Biochemist: The target is a SinR family protein from Pasteurellaceae: MKNYLISYDLHSPHQDYSSLINKIKTAPYWAKVNDSAWFIKSPLTTMQIVNQLEQEIDHNDVVFVAEMSSCGWSKSLDQDVQSFIFNNWNA

The starting antibody Fv, numbered sequentially along each chain, is: VH: QVQLVQSGAEVKKPGSSVKVSCKASGGTFGSLAVNWVRQAPGQGLEWMGGIIHYSGTANYAQKFQGRVTITADKSTSTAYMELSSLRSEDTAVYYCAREIDDDEVPRYAMAVWGQGTTVTVSS VL: QSVLTQPPSASGTPGQRVTISCSGSSSIIGRNGVNWYQQLPGTAPKLLIYDNNRRPSGVPDRFSGSKSGTSASLAISGLQSEDEADYYCAAPDDDGTLRVFGGGIKLTVL

Computed backbone of the complex, before any changes:
């Protein structure tokens, strides 16, 4: 499986984005990096992931998916998230 | 807050099947796994399998592979467990349990439990 | 294969501290943490501790958990008569596909 960063910019304050979050959490491995960014592992391609996530957002929202060869974080990243990414990077 | 309500007790003959339902009340399952755990009289807890409700992805304990089917109905927020080819040793209380909701990383802890469904297999 | 081992019973008196153990292989007591469940007679299990040492809302702080290597422990301080129950450790496998319960331990409060 490959390691991905998902980043989004959501512009619809009246929309319930729980379906987007639920879809992200269906990945085999996931961790919340910040309010608008997630780490996942997935066997899917970047565009396959984008296509799945686009179904859960409005046309004025933005989703970006990047395959990562490495990543790093500041000390203030949630400790459980740090441990999860570190422990599962090569899974 | 969220409660899991299971279908009522069942008495079954050997060789038949049973299908137990587990409905979320006061919330949904979302992306949280729903597990099925049974307990025979005087025995410990035994994991049978689970399903991610949103995706329909199911996993089964090897002991039950081929006899158990776990499914989800998103429209009614209901999960099902069907156990076939029943035997007397399948007499047990069957629980559904939803995993804990955490915002940061997956947790695999069964936080919300149904009341249990007693299944009795006798001739 | 993936097995969690618990002693069959333990006992204590009110006010004491009791420690309940759980052991397994590194593939089950591994990177995803150990959970603890309390089961009072005739009731459904209740989550007591998750991810080794975290307490869900509503669980008193006299319940605590820890992990060292391939062993996990549940500690109950200030033991009360209502703590008499069966206690199960549990864990997922490393990729989160399977779940395993220990055999359970009957705690008697004398």

Structural biologist: The structures and binding changes here are all computed predictions, with no laboratory measurement behind them.

Biochemist: Using HC and LC for the antibody's heavy and light chains, and no prefix for target residues, what does HC S31N/LC R31S do?

Structural biologist: Predicted affinity falls sharply. In CDR-H1, HC Ser31 makes a backbone hydrogen bond to Asn22, whereas asparagine bonds to Lys25, further along that helix. In CDR-L1, replacing LC Arg31 removes a hydrogen bond to Asn88. CDR-H2 loses packing too, and either substitution could be responsible.

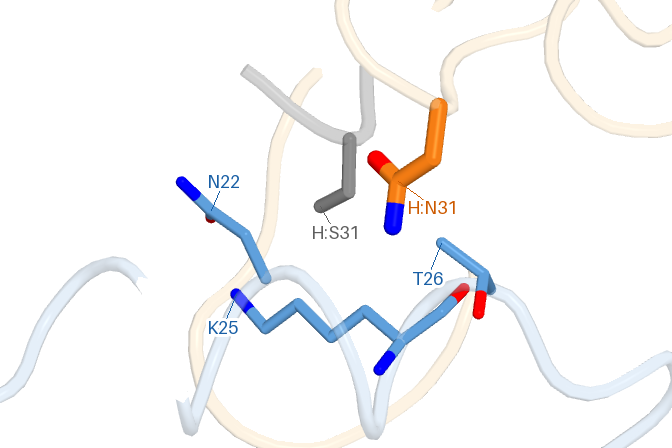
HC S31N beside target Asn22, Lys25 and Thr26, with the old side chain gray, the new one orange and target residues blue. Throughout, dashed lines are the polar contacts of just the one model drawn; the discussion ignores those that don't recur across predictions.

Biochemist: What about HC D102V/P106M, in CDR-H3?

Structural biologist: It scores far below the starting design. HC Val102 keeps the backbone hydrogen bond to Lys25. HC Pro106 rests against Trp30 and Phe84; methionine retains these, reaches Pro28 and Tyr29, and bonds to the Trp30 backbone. Added contact may not compensate for losing proline's rigidity, though the pair doesn't isolate that.

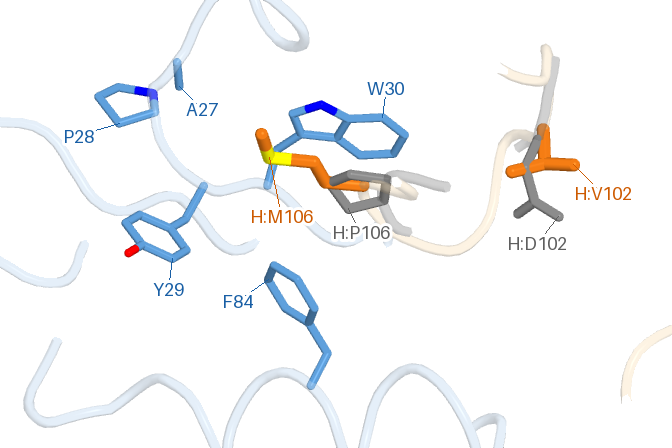
HC D102V/P106M with target Pro28, Tyr29, Trp30 and Phe84.

Biochemist: And LC G96P, in CDR-L3?

Structural biologist: It outperforms the start in silico and becomes the incumbent. Glycine has no consistent target contact, while proline lies against Tyr29. Proline rings suit aromatic surfaces, and this one may also steady the loop.

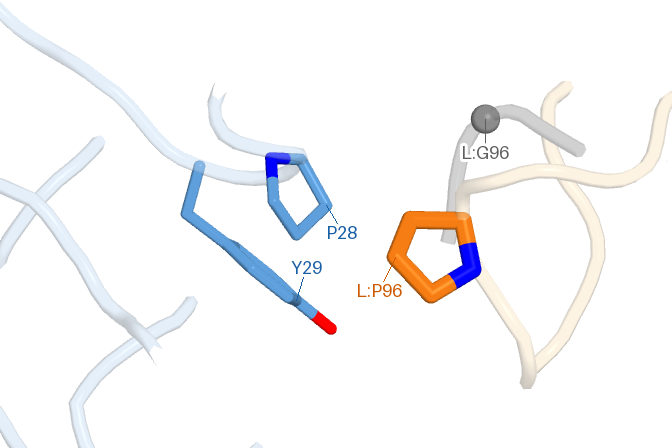
LC G96P with target Pro28 and Tyr29.

Biochemist: How does HC S31T/P106F fare on that background?

Structural biologist: It is predicted to bind much worse. HC Thr31 touches Asn22 and Lys25 but lacks serine's hydrogen bond to Asn22. HC Phe106 adds contact with Tyr29, yet Lys25 loses its salt bridge to HC Asp101 and its hydrogen bond to HC Asp102, suggesting that CDR-H3 sits differently.

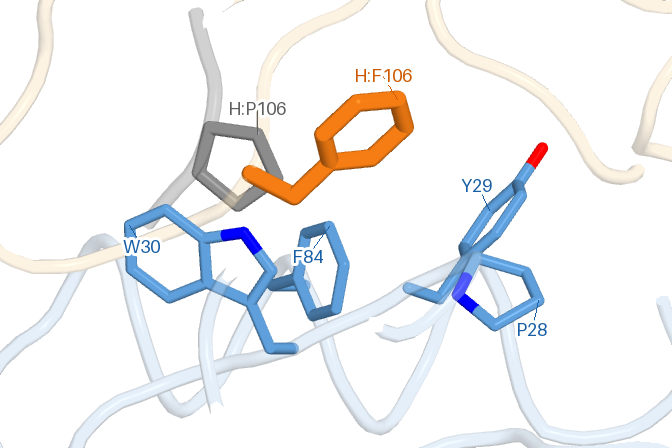
HC P106F with target Tyr29, Trp30 and Phe84.

Biochemist: What happens with HC Y54R/V105K?

Structural biologist: Predicted affinity decreases steeply. In CDR-H2, HC Tyr54 lies along Asn22, Lys23 and Thr26. Arginine gains a salt bridge to Glu56 but puts positive charge beside Lys23. In CDR-H3, HC Val105 nestles among Ala31, Asp80, Val81 and Phe84, and lysine loses Ala31 and Val81. Either new charge could be poorly placed.

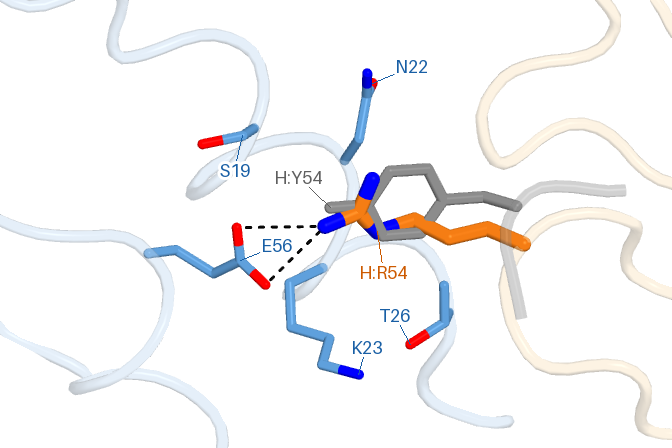
HC Y54R with target Asn22, Lys23, Thr26 and Glu56.

Biochemist: And HC E104K/V105Y?

Structural biologist: This variant scores below the incumbent. HC Glu104 sits near the similarly charged Asp78, and lysine turns that into a salt bridge. However, HC Tyr105 loses valine's contact with Val81, and the bridge from HC Asp101 to Lys25 disappears. The ring's bulk may outweigh the improved charge pairing.

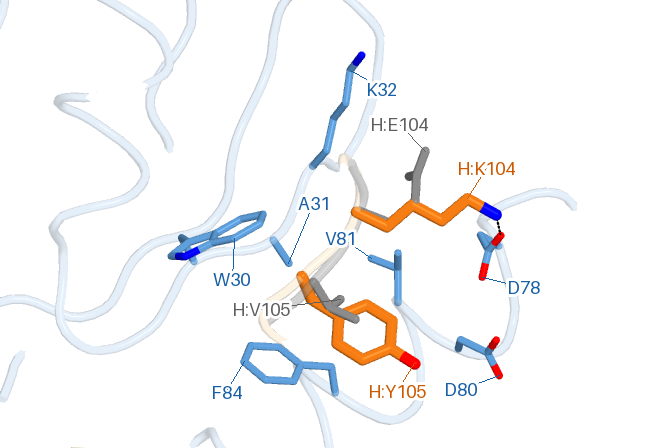
HC E104K/V105Y with target Ala31, Asp78, Val81 and Phe84.

Biochemist: What does HC Y108E do?

Structural biologist: It underperforms badly in silico. HC Tyr108 only grazes Pro28 and Phe84, and glutamate makes no lasting contact, so the direct contacts explain little. Bonds to Asn22 and Lys25 vanish elsewhere, hinting that this CDR-H3 tyrosine supports the surrounding loops.

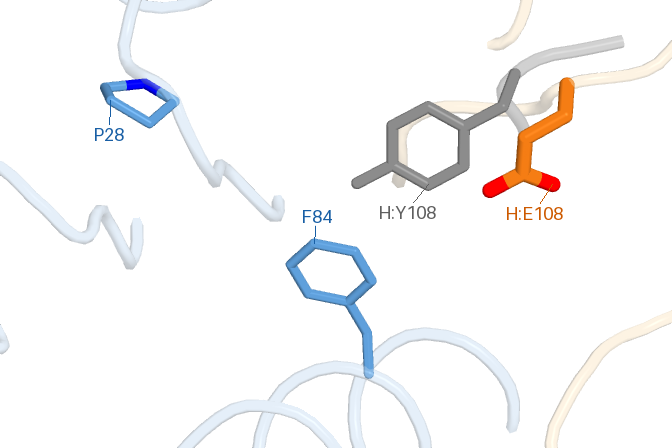
HC Y108E with target Pro28 and Phe84.

Biochemist: How about HC V105F/LC P96F?

Structural biologist: That scores far below the incumbent. The valine fits against Ala31 and the helix bearing Phe84, and the proline against Tyr29. With the phenylalanines, the antibody cannot be placed reliably, so there are no new contacts to interpret. Crowding is only a guess.

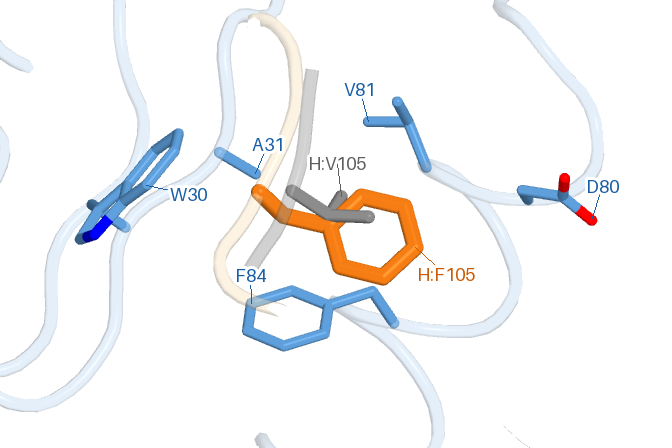
HC V105F with target Ala31, Asp80, Val81 and Phe84.

Biochemist: What comes of HC S55A/D102S?

Structural biologist: Predicted affinity rises, and both substitutions are carried forward. In CDR-H2, HC Ala55 touches Thr26 as serine does, while HC Ser102 preserves the backbone hydrogen bond to Lys25. HC Asp101 actually loses its salt bridge to Lys25. The contacts don't explain the gain, and neither substitution can take sole credit.

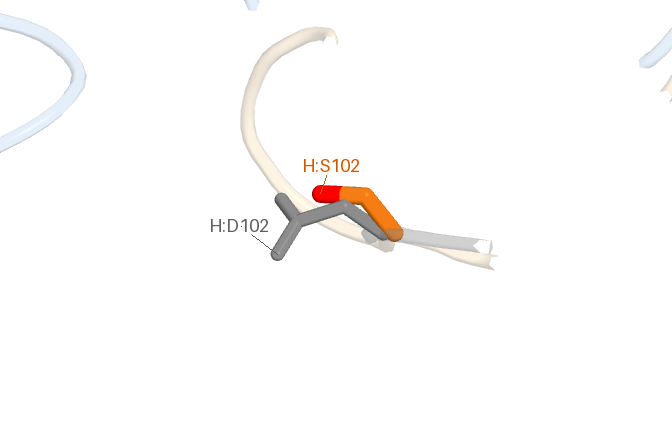
HC D102S, with no target residue near enough to be drawn.

Biochemist: And HC E104V/R107H?

Structural biologist: It scores about level with the incumbent, which stays. HC Val104 keeps the backbone pairing with Lys32, adds packing against Lys32 and Val81, and removes a negative charge near Asp78. HC His107 gives up arginine's salt bridge to Asp80. A gain and a loss may be cancelling.

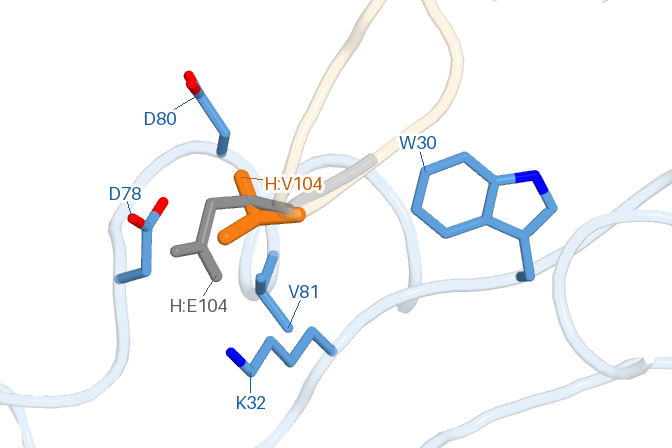
HC E104V with target Lys32, Asp78 and Val81.

Biochemist: How does HC E104D/V105T compare?

Structural biologist: It is predicted to bind worse. HC Asp104 still pairs with the Lys32 backbone, but its charge now lies near Asp80 as well as Asp78. HC Thr105 keeps valine's contacts except Asp80, while bringing a hydroxyl into a largely nonpolar patch. Either could be costly.

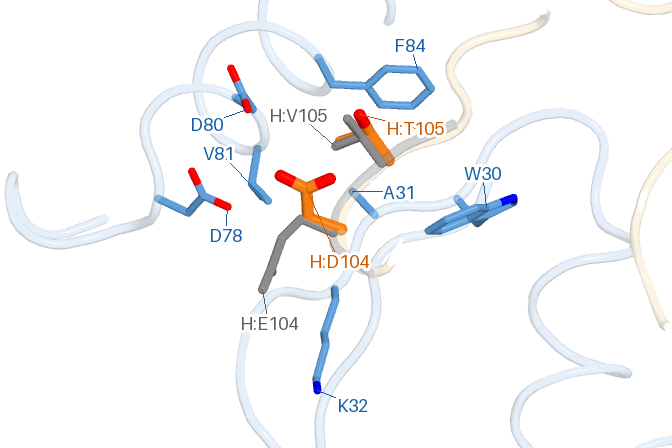
HC E104D/V105T with target Lys32, Asp78, Asp80, Val81 and Phe84.

Biochemist: What about HC D103L/P106S?

Structural biologist: Predicted affinity falls a long way. At HC position 103, both aspartate and leucine merely brush the target around Lys25, Trp30 and Lys32. HC Ser106 keeps proline's packing partners and adds hydrogen bonding to Trp30. The contacts don't account for the drop, though a loop loosened by losing proline could.

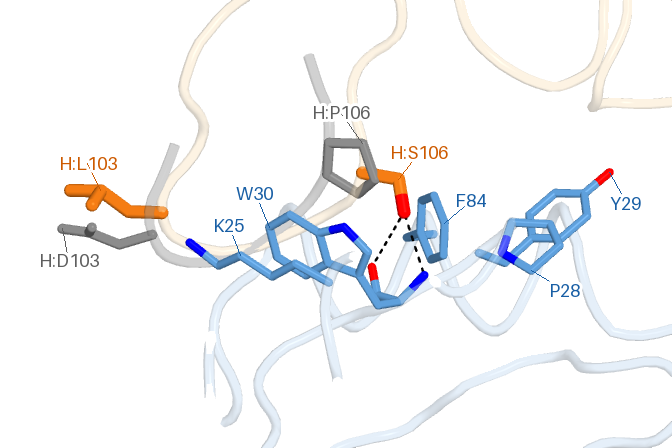
HC D103L/P106S with target Lys25, Trp30 and Phe84.

Biochemist: And HC S31G?

Structural biologist: Predicted affinity is essentially unchanged, so serine stays. Glycine loses the hydrogen bond to Asn22 and hardly reaches that residue, which suggests the bond contributes little here.

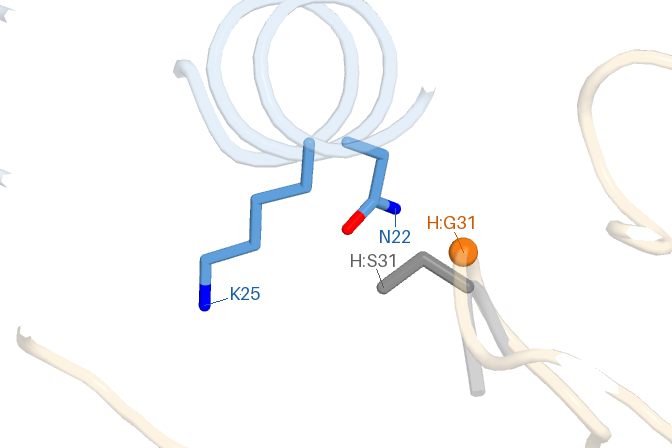
HC S31G with target Asn22 and Lys25.

Biochemist: What happens with HC E104Y/R107K?

Structural biologist: This variant outperforms the incumbent in silico and replaces it. HC Tyr104 holds the backbone pairing with Lys32 and spreads over Lys32, Asp78 and Val81, without glutamate's charge. HC Lys107 preserves the salt bridge to Asp80, and HC Asp101 regains its bridge to Lys25. Adding packing while keeping the Asp80 bridge plausibly explains the gain, though neither substitution appears alone.

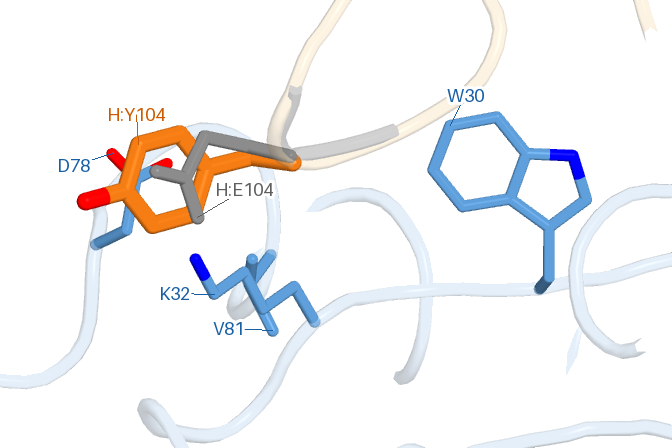
HC E104Y with target Lys32, Asp78 and Val81.

Biochemist: What does HC P106F do by itself?

Structural biologist: Predicted affinity decreases sharply. Phenylalanine gains a backbone hydrogen bond with Trp30 but loses proline's contact with Phe84, and bonds to Asn22, Lys25 and Glu56 disappear elsewhere. Every replacement tried here supplies the backbone NH that proline lacks, yet each of those variants scores far lower. I infer that proline's shape matters more than that bond.

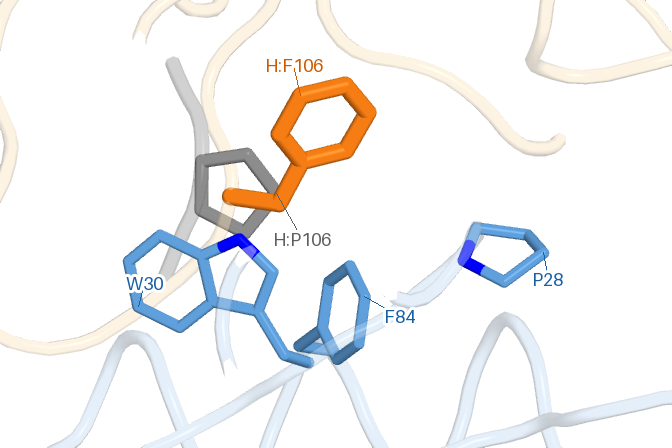
HC P106F with target Pro28, Trp30 and Phe84.

Biochemist: Which design is best overall?

Structural biologist: The one carrying HC S55A/D102S/E104Y/R107K and LC G96P, which is predicted to bind far better than the start, with a confidently modelled interface: VH: QVQLVQSGAEVKKPGSSVKVSCKASGGTFGSLAVNWVRQAPGQGLEWMGGIIHYAGTANYAQKFQGRVTITADKSTSTAYMELSSLRSEDTAVYYCAREIDSDYVPKYAMAVWGQGTTVTVSS VL: QSVLTQPPSASGTPGQRVTISCSGSSSIIGRNGVNWYQQLPGTAPKLLIYDNNRRPSGVPDRFSGSKSGTSASLAISGLQSEDEADYYCAAPDDDPTLRVFGGGIKLTVL

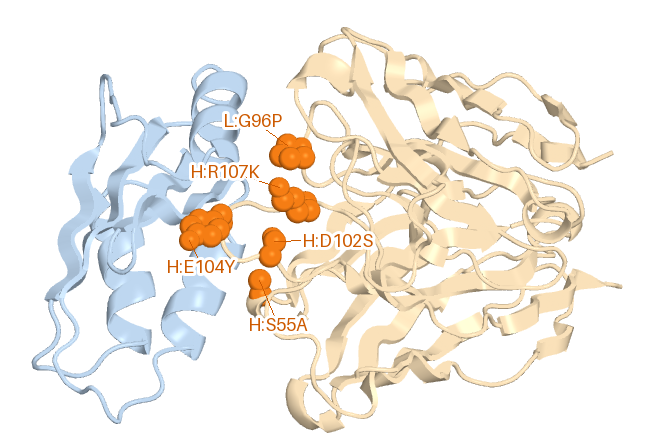
The whole final complex, with the target pale blue, the binder pale orange and side chains that differ from the start as orange spheres.

Biochemist: So what does this target want from a binder?

Structural biologist: The predictions favor a CDR-H3 fitted against the target's Trp30 to Lys32 strand and its Asp80 to Phe84 helix. That means an uncharged packing residue such as tyrosine at HC 104, compact nonpolar valine at HC 105, proline at HC 106 and a positive side chain at HC 107 to meet Asp80. HC Tyr108 is worth keeping despite its sparse contact.

Around that core, they favor LC Pro96 against Tyr29 and, as a pair, small residues at HC 55 and 102. HC Tyr54 and LC Arg31 seem worth retaining, though the evidence comes from paired substitutions, while HC 31 accepts serine or glycine.

They argue against replacing HC Pro106, even to gain hydrogen bonds, and against an acid at HC 104, beside Asp78. Bulky or polar residues at HC 105 also look unfavorable, although each was tried alongside another substitution.